# Substitutions in a minibinder against MutT

The target is the 8-oxo-dGTP pyrophosphatase MutT (NUDIX family) from Rhodobacterales.

Target sequence: MSLIKMKHPAFRLEGSRKRDVRTQFGALCFRVNEGRTQVLLITSRTSKRWIIPKGWPMARMTPAEAAATEAFEEGGVEGKTYNICLGLYSYTKLMGAREEDLPCAVSVFPVKVQKVHKDWPEAKERKRRWFTIKKAASLVREPELRKIIKNFDASLLKG

Starting binder sequence: RRRRRDDDDDDEEELLREMWNEIMELAAELFQSVENNKDASKKTKKKLKKKLEKKFEKIAKKYASVMGDDREAFDLTMERFLDYLQ

Structure prediction before any mutation:
């Protein structure tokens, strides 16, 4: 079954006087080789930093399903999804000179990778690479994401 | 999609999607609360934690009929949100 991606408006907490908070869903894509867990990172489009796949909410999808869709669109991987939030991290999205920077919260869900596609929607715009847990944690910039990666224990996930 | 179950299965899947989306809306509220209370006392953080627990309990009651196997994931998710407040 293929996931269907649909555009969604930004989530807003309250009216115009409060700062809007954007919520995204991120995928911690992992595989286990010989008892060792590796995670997939991709490069961001502009700054080329190592990040996890992430994106905005999608209509008619759970957050885990939305995270898995981004794993395919951005990282070219598919696998088993889990309705378990591994944690949250935040970052501030720089919007340019005419807009205020936007705080974003990312809820992280695991994806156990079963298939790695050679061609995928964003292949020309992003690099992807597998890293050990320790290396991946050292490469991401967000402190909370480092903790999520460092503390990830694939043995606690069934299947 | 190959074969589909009857209409009751579709209703349960939609309700579970609604539940998980309500939980993730709490993520935005939680983040905003943390941003607004960066220098908060232990007392204030305890109040925020209790408020968050109440919101999770309200969701659990609302979706009790369809929770089923998702209860463990629900509880773990709540624990992670509470950890973020610390």
């Amino acid at each position: 079954m293929s996931l269907i991606k649909m555009k969604h408006p930004a989530f807003r907490l309250e009216g115009s006087r409060k700062r809007d908070v954007r919520t995204q869903f991120g995928a911690l894509c992992f595989r286990v080789n010989e008892g060792r867990t590796q995670v997939l990172l991709i490069t961001s489009r502009t700054s080329k930093r190592w990040i996890i796949p992430k994106g905005w909410p999608m209509a008619r999808m759970t957050p885990a399903e939305a995270a898995a869709t981004e794993a395919f669109e951005e990282g070219g991987v598919e696998g088993k999804t889990y309705n378990i939030c591994l944690g949250l991290y935040s970052y501030t999205k720089l919007m340019g000179a005419r807009e205020e920077d936007l705080p974003c919260a990312v809820s992280v869900f695991p994806v156990k990778v079963q298939k790695v596609h050679k061609d995928w929607p964003e292949a020309k715009e992003r690099k992807r690479r597998w890293f050990t847990i320790k290396k991946a944690a050292s490469l991401v910039r967000e402190p909370e994401l480092r903790k999520i990666i460092k503390n990830f224990d694939a043995s606690l996930l069934k299947g | 999609r190959r074969r589909r179950r009857d209409d009751d299965d579709d209703d349960e899947e939609e309700l579970l999607r609604e539940m998980w989306n309500e939980i993730m809306e709490l993520a935005a509220e939680l983040f905003q609360s943390v941003e607004n209370n960066k220098d908060a006392s232990k007392k204030t953080k305890k109040k925020l934690k209790k408020k968050l627990e109440k919101k999770f309990e309200k969701i659990a009651k609302k979706y009790a009929s369809v929770m089923g196997d998702d209860r463990e994931a629900f509880d773990l998710t709540m624990e992670r949100f509470l950890d973020y407040l610390q």

Every structure and outcome described here is a computed prediction, and none comes from an experiment.

## Mutant 1: E25->M and A28->L

For E25->M with A28->L, the predicted call is worse than the starting design. In the binder's first helix, A28 rests against target F11, which E25 only grazes. Leucine may crowd a spot that suits alanine, but the mutant has no reliable placement on the target to confirm that.

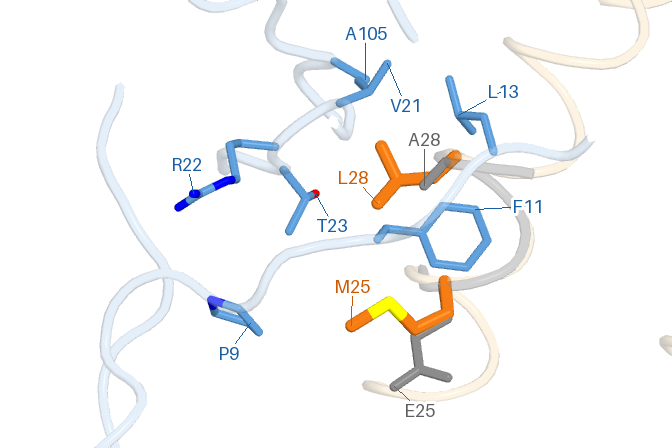
A28->L and E25->M, with old side chains gray, new ones orange and target residues, including F11, L13 and V21, blue. Throughout, dashed lines are the polar contacts of just the one model drawn; a bond that most other predictions lack is treated as absent in the text.

## Mutant 2: F31->W and F81->Y

Against the target, the F31->W, F81->Y form is predicted to perform worse than the start. Binder F31 lies among target V21, S90, P103 and A105, while F81, in the binder's third helix, meets target L88. The mutant's position is uncertain, though these largely nonpolar sites may resist a bigger ring or an added hydroxyl.

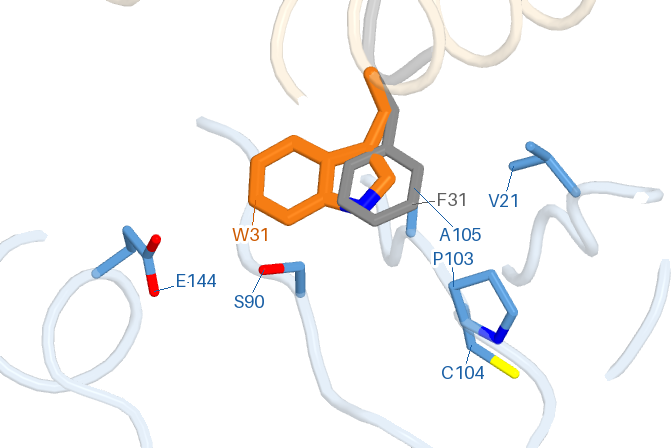
F31->W, overlaid on the earlier pose, beside target V21, S90, P103 and A105.

## Mutant 3: D70->R and A73->M

With D70->R and A73->M, the direction of predicted binding is downward. Binder D70 has no steady partner, and A73 sits against target I84. No convincing complex emerges, perhaps because methionine needs more room, although the charge reversal could also matter.

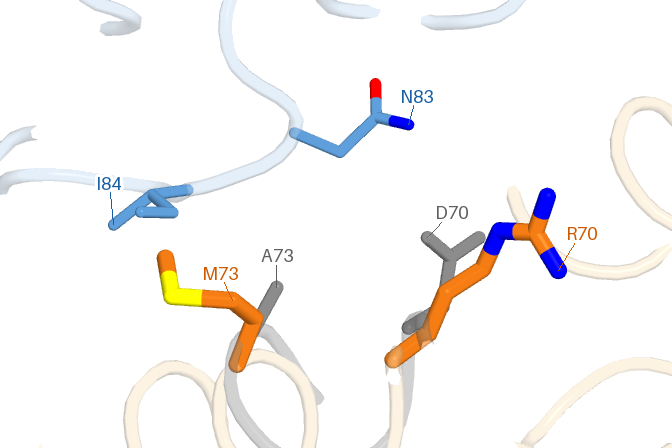
A73->M and D70->R, overlaid on the earlier pose, beside target N83 and I84.

## Mutant 4: R17->L, M24->Y, E29->L and R80->Y

For this binder, combining R17->L, M24->Y, E29->L and R80->Y hinders predicted binding. Leucine cannot keep the salt bridge from binder R17 to target E65, and a rigid tyrosine replaces the flexible M24 against target F25, P63 and F109. Either could be costly, but the mutant docks too uncertainly to single out a cause.

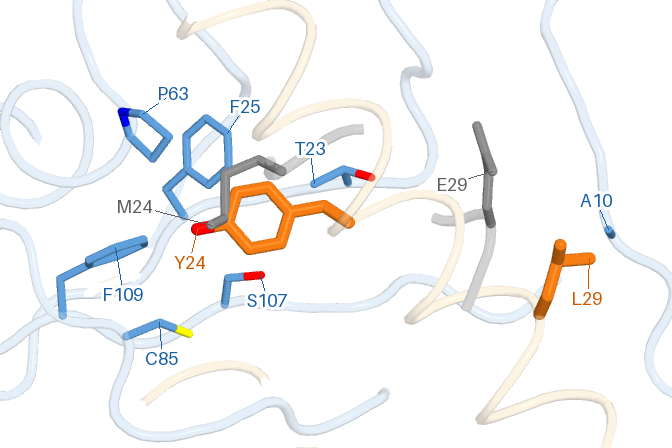
M24->Y and E29->L, with target residues including F25, P63 and F109.

## Mutant 5: E25->D and R80->E

What E25->D and R80->E do, basically, is reduce predicted binding. Binder R80 lies along target L86 and G87, whereas E25 is peripheral. Trading the long, positive arginine for a shorter acid seems the likelier problem, though there is no dependable structure to check.

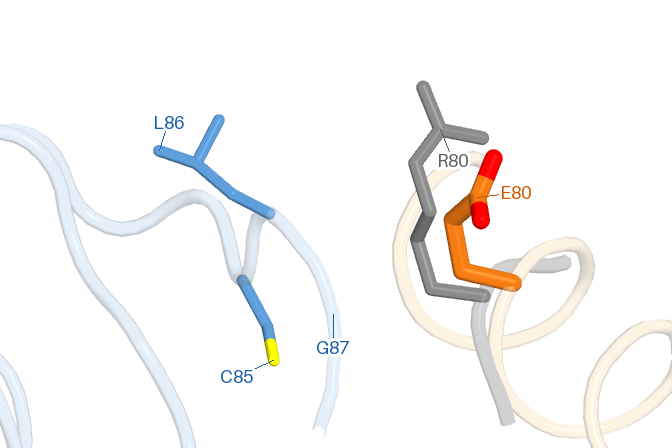
R80->E, overlaid on the earlier pose, beside target C85, L86 and G87.

## Mutant 6: M24->L and R80->L

For M24->L with R80->L, the computed call is worse, so the start remains the best design so far. Binder M24 reaches target F25, P63 and F109, and binder R80 reaches target L86 and G87. Branched leucine may fit less well than these long, flexible side chains, but the mutant's contacts are unresolved.

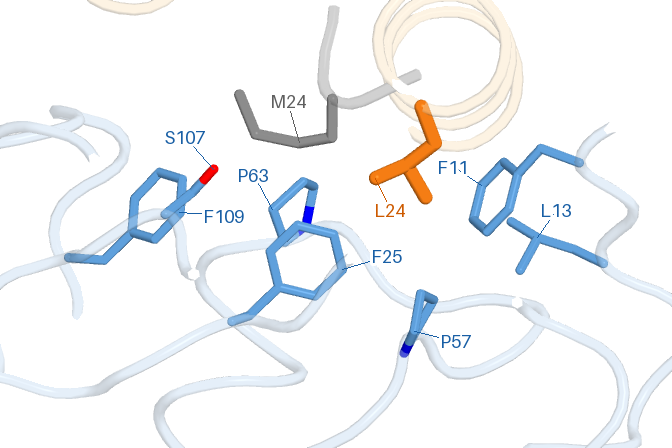
M24->L near target F25, P57, P63 and F109.

## Mutant 7: N21->Y and Q32->V

The N21->Y, Q32->V form is predicted to perform far better than the start, and both substitutions are carried forward. Binder N21 only skims target M61 and P63. The tyrosine packs against target F25, P57, T62 and P63 and hydrogen bonds to the backbone of M58 and M61. Binder V32 keeps glutamine's contact with target V21 but gives up L13, and binder F81 picks up target C85.

The tyrosine is the plausible main contributor, since its ring can cover nonpolar surface while its hydroxyl reaches a loop backbone. Neither substitution is tested alone, however.

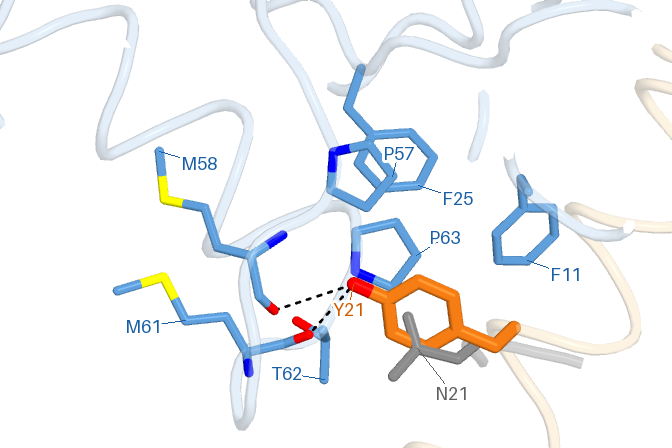
N21->Y among target F25, P57, M58, M61, T62 and P63.

## Mutant 8: M24->L

With M24->L alone, predicted binding moves sharply downward from the best design so far. The methionine touches target F25, P63, S107 and F109; leucine keeps F25 but otherwise meets T23 and P57. Binder Y21, a helical turn away, also loses its packing on target F25, T62 and P63. Hydrophobicity alone is evidently insufficient here: the unbranched methionine seems to reach toward target F109 while letting the neighbouring ring settle.

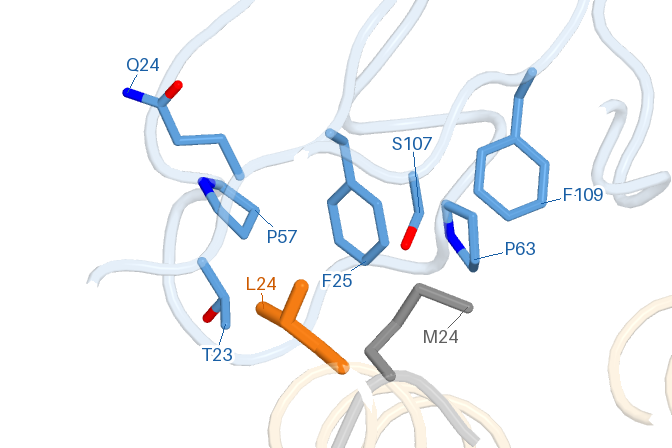
M24->L with target T23, F25, P57, P63, S107 and F109.

## Mutant 9: D70->Q

For this binder, D70->Q greatly helps predicted binding, and it is kept. Both side chains merely brush target N83, so the local contacts do not explain the gain. Elsewhere, binder W20 adds packing on target I84 and F109, and binder R80 hydrogen bonds to the backbone of target L86. Removing the charge or lengthening the side chain may help the helices seat.

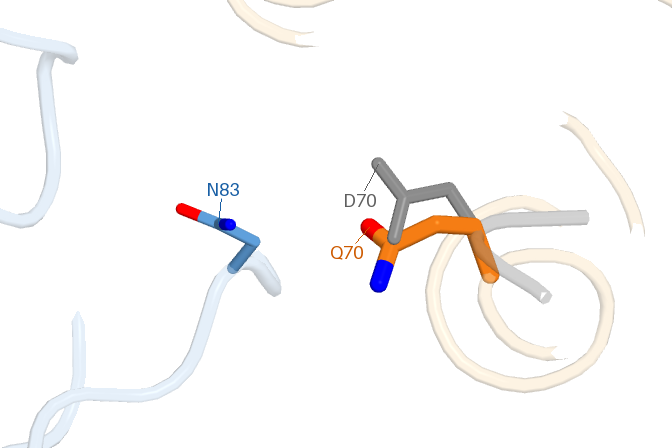
D70->Q beside target N83.

## Mutant 10: E14->P, R17->E, E25->N and A73->V

What E14->P, R17->E, E25->N and A73->V do together is greatly reduce predicted binding. In the best design so far, binder R17 lies against target R60, M61 and T62, binder E25 against target F11, and binder A73 against target I84. The mutant finds no clear way to dock. Altering those contacts could be responsible, as could a proline in the first helix.

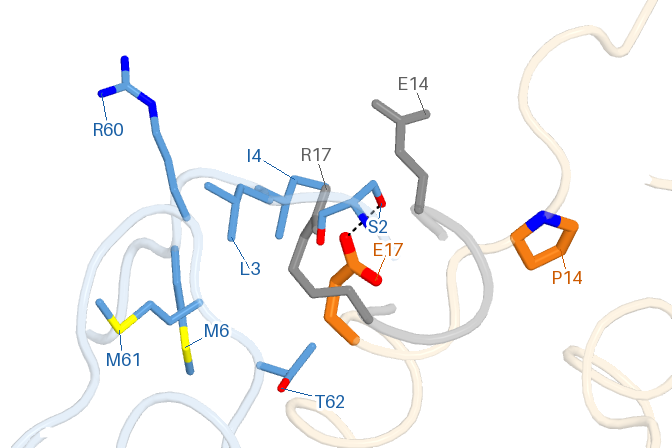
R17->E and E14->P, with target residues including R60, M61 and T62.

## Mutant 11: F81->A

For F81->A, the predicted call is far worse. Binder F81 covers target C85 and L88, and with alanine there the complex can no longer be modelled reliably. This single substitution shows that the side chain matters, probably through hydrophobic bulk at the interface, though it may also support the binder's own fold.

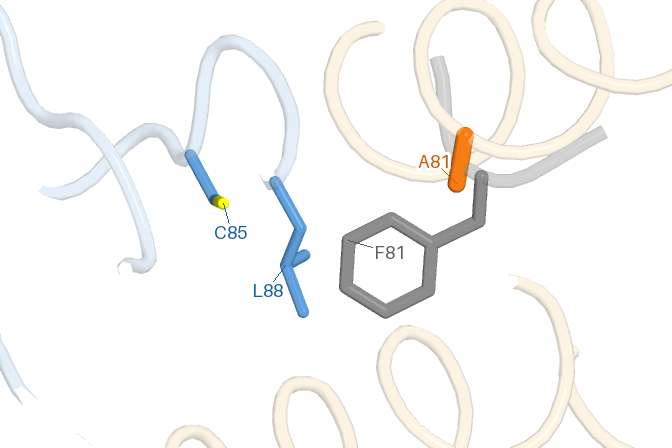
F81->A beside target C85 and L88.

## Mutant 12: A64->P, A73->G, L76->I and Y84->H

The form with A64->P, A73->G, L76->I and Y84->H is expected to perform better than the best design so far, and all four are carried forward. Binder Y84 packs against target L88 and E144; histidine leaves E144, stays on L88 and adds a hydrogen bond to its backbone. Binder I76 retains leucine's contact with target I84, while the new glycine only grazes it. Binder position 64 stays off the interface.

Meanwhile, binder L16, W20 and Y21 gain packing on target T62, C85 and P57, respectively, and hydrogen bonds to the backbone of target M61 and L86 disappear. The histidine's bond to a target strand is an attractive explanation, but the credit belongs to the set.

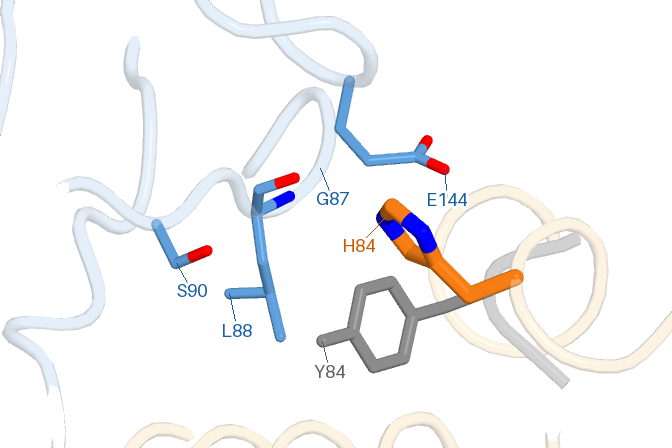
Y84->H near target G87, L88, S90 and E144.

## Mutant 13: E25->I, E29->K, F31->I and T77->L

With E25->I, E29->K, F31->I and T77->L, the direction of modelled binding is steeply downward. The binder's two glutamates rest on target F11 and L13, its F31 fills the site around target V21 and P103, and its T77 hydrogen bonds to the backbone of target C85. A leucine side chain cannot make that bond, and isoleucine offers less surface than phenylalanine. With no trustworthy arrangement for the mutant, these remain possible causes.

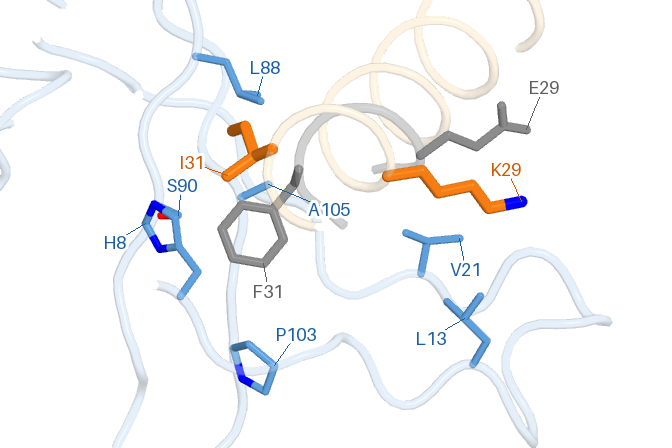
F31->I and E29->K near target L13, V21, S90, P103 and A105.

## Mutant 14: M24->T, A27->M, N36->Y and H84->Y

For this binder, combining M24->T, A27->M, N36->Y and H84->Y hinders predicted binding. The shorter threonine keeps target F25, P63 and F109 but loses F11, C85 and S107. Restoring tyrosine at binder position 84 forfeits the hydrogen bond and packing with target L88. Binder M27 adds target C85, Y36 finds no steady partner, and W20 and R80 both lose packing. These losses apparently outweigh the gains, which include renewed hydrogen bonds from binder Y21 to the target backbone.

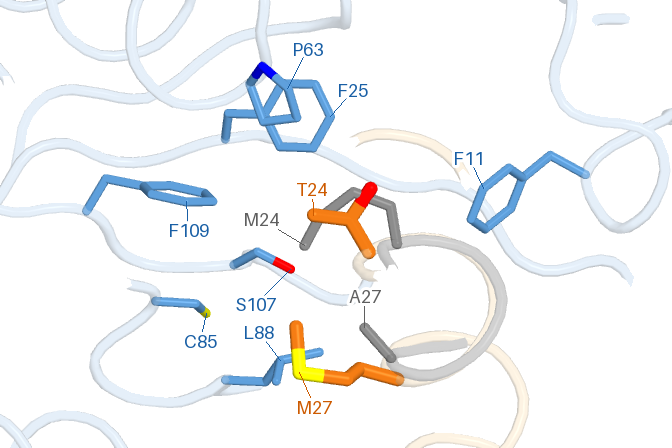
M24->T and A27->M near target F25, P63, C85, L88 and F109.

## Mutant 15: F31->I, T77->S, F81->L and H84->E

What F31->I, T77->S, F81->L and H84->E do, basically, is reduce expected binding. Binder I31 keeps target A105 and adds L88 but loses V21, S90 and P103. Binder E84 lacks histidine's hydrogen bond and lies near the like-charged target E144. Those changes look costlier than the others, since the serine preserves the bond to the backbone of target C85 and the leucine packs against target C85, G87 and L88.

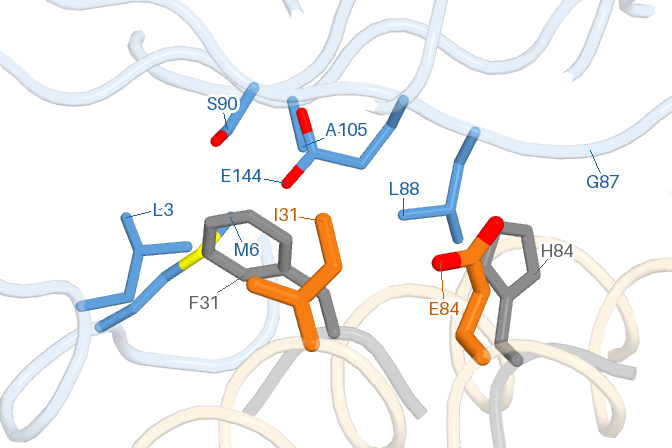
F31->I and H84->E near target L88, S90, A105 and E144.

## Mutant 16: G73->F and H84->L

For G73->F with H84->L, the computed call is far worse. Binder G73 sits beside target N83 and I84, where a phenyl ring may not fit, and leucine cannot replace histidine's hydrogen bond to target L88. The mutant has no well-defined binding position, and either change could be responsible.

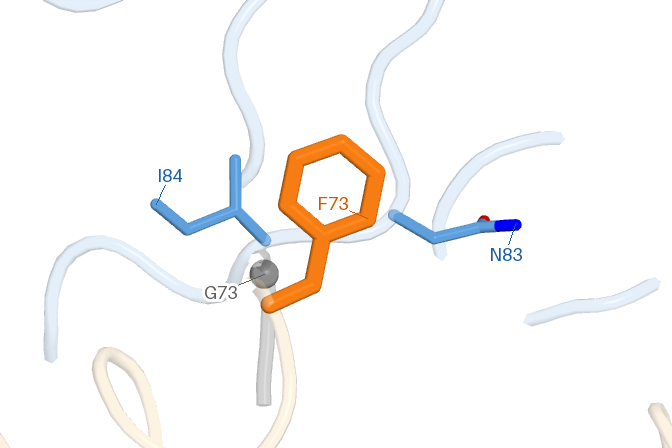
G73->F beside target N83 and I84.

## The final design and what the target wants

The best design overall is mutant 12, predicted to bind far better than the start and with a confidently modelled interface. It carries N21->Y, Q32->V, A64->P, D70->Q, A73->G, L76->I and Y84->H.

Final binder sequence: RRRRRDDDDDDEEELLREMWYEIMELAAELFVSVENNKDASKKTKKKLKKKLEKKFEKIAKKYPSVMGDQREGFDITMERFLDHLQ

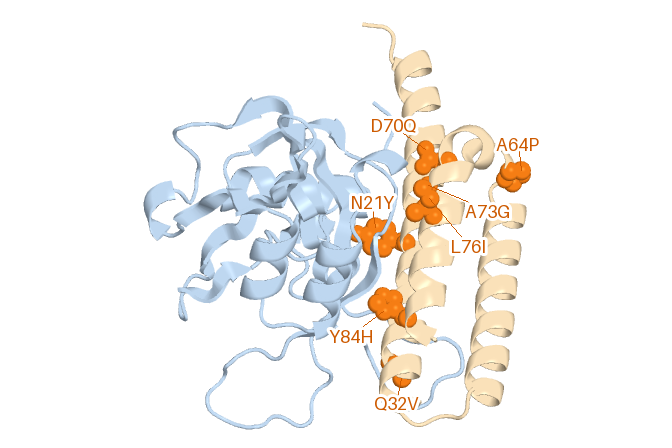
The final complex, with the target pale blue, the binder pale orange and side chains that differ from the start as orange spheres.

On the binder's first helix, the predictions favor aromatic W20 and Y21 with a flexible M24, together covering the hydrophobic surface around target F25, P63 and F109. Farther along, they favor keeping phenylalanine at 31 against target V21, S90, P103 and A105.

The third helix follows the target from N83 to L88. Here the predictions favor a neutral glutamine at binder position 70, which hydrogen bonds to target N83 in the final model, and a bulky hydrophobe at 81. They also favor side chains that can bond to the target backbone, as binder T77 does at target C85 and binder H84 at target L88.

The clearest things to avoid are leucine at binder position 24, alanine at 81 and the original aspartate at 70, each isolated by a single substitution. More tentatively, because the evidence comes from combined changes, the predictions favor keeping binder positions 28 and 73 small and leaving R17, F31, R80 and H84 in place.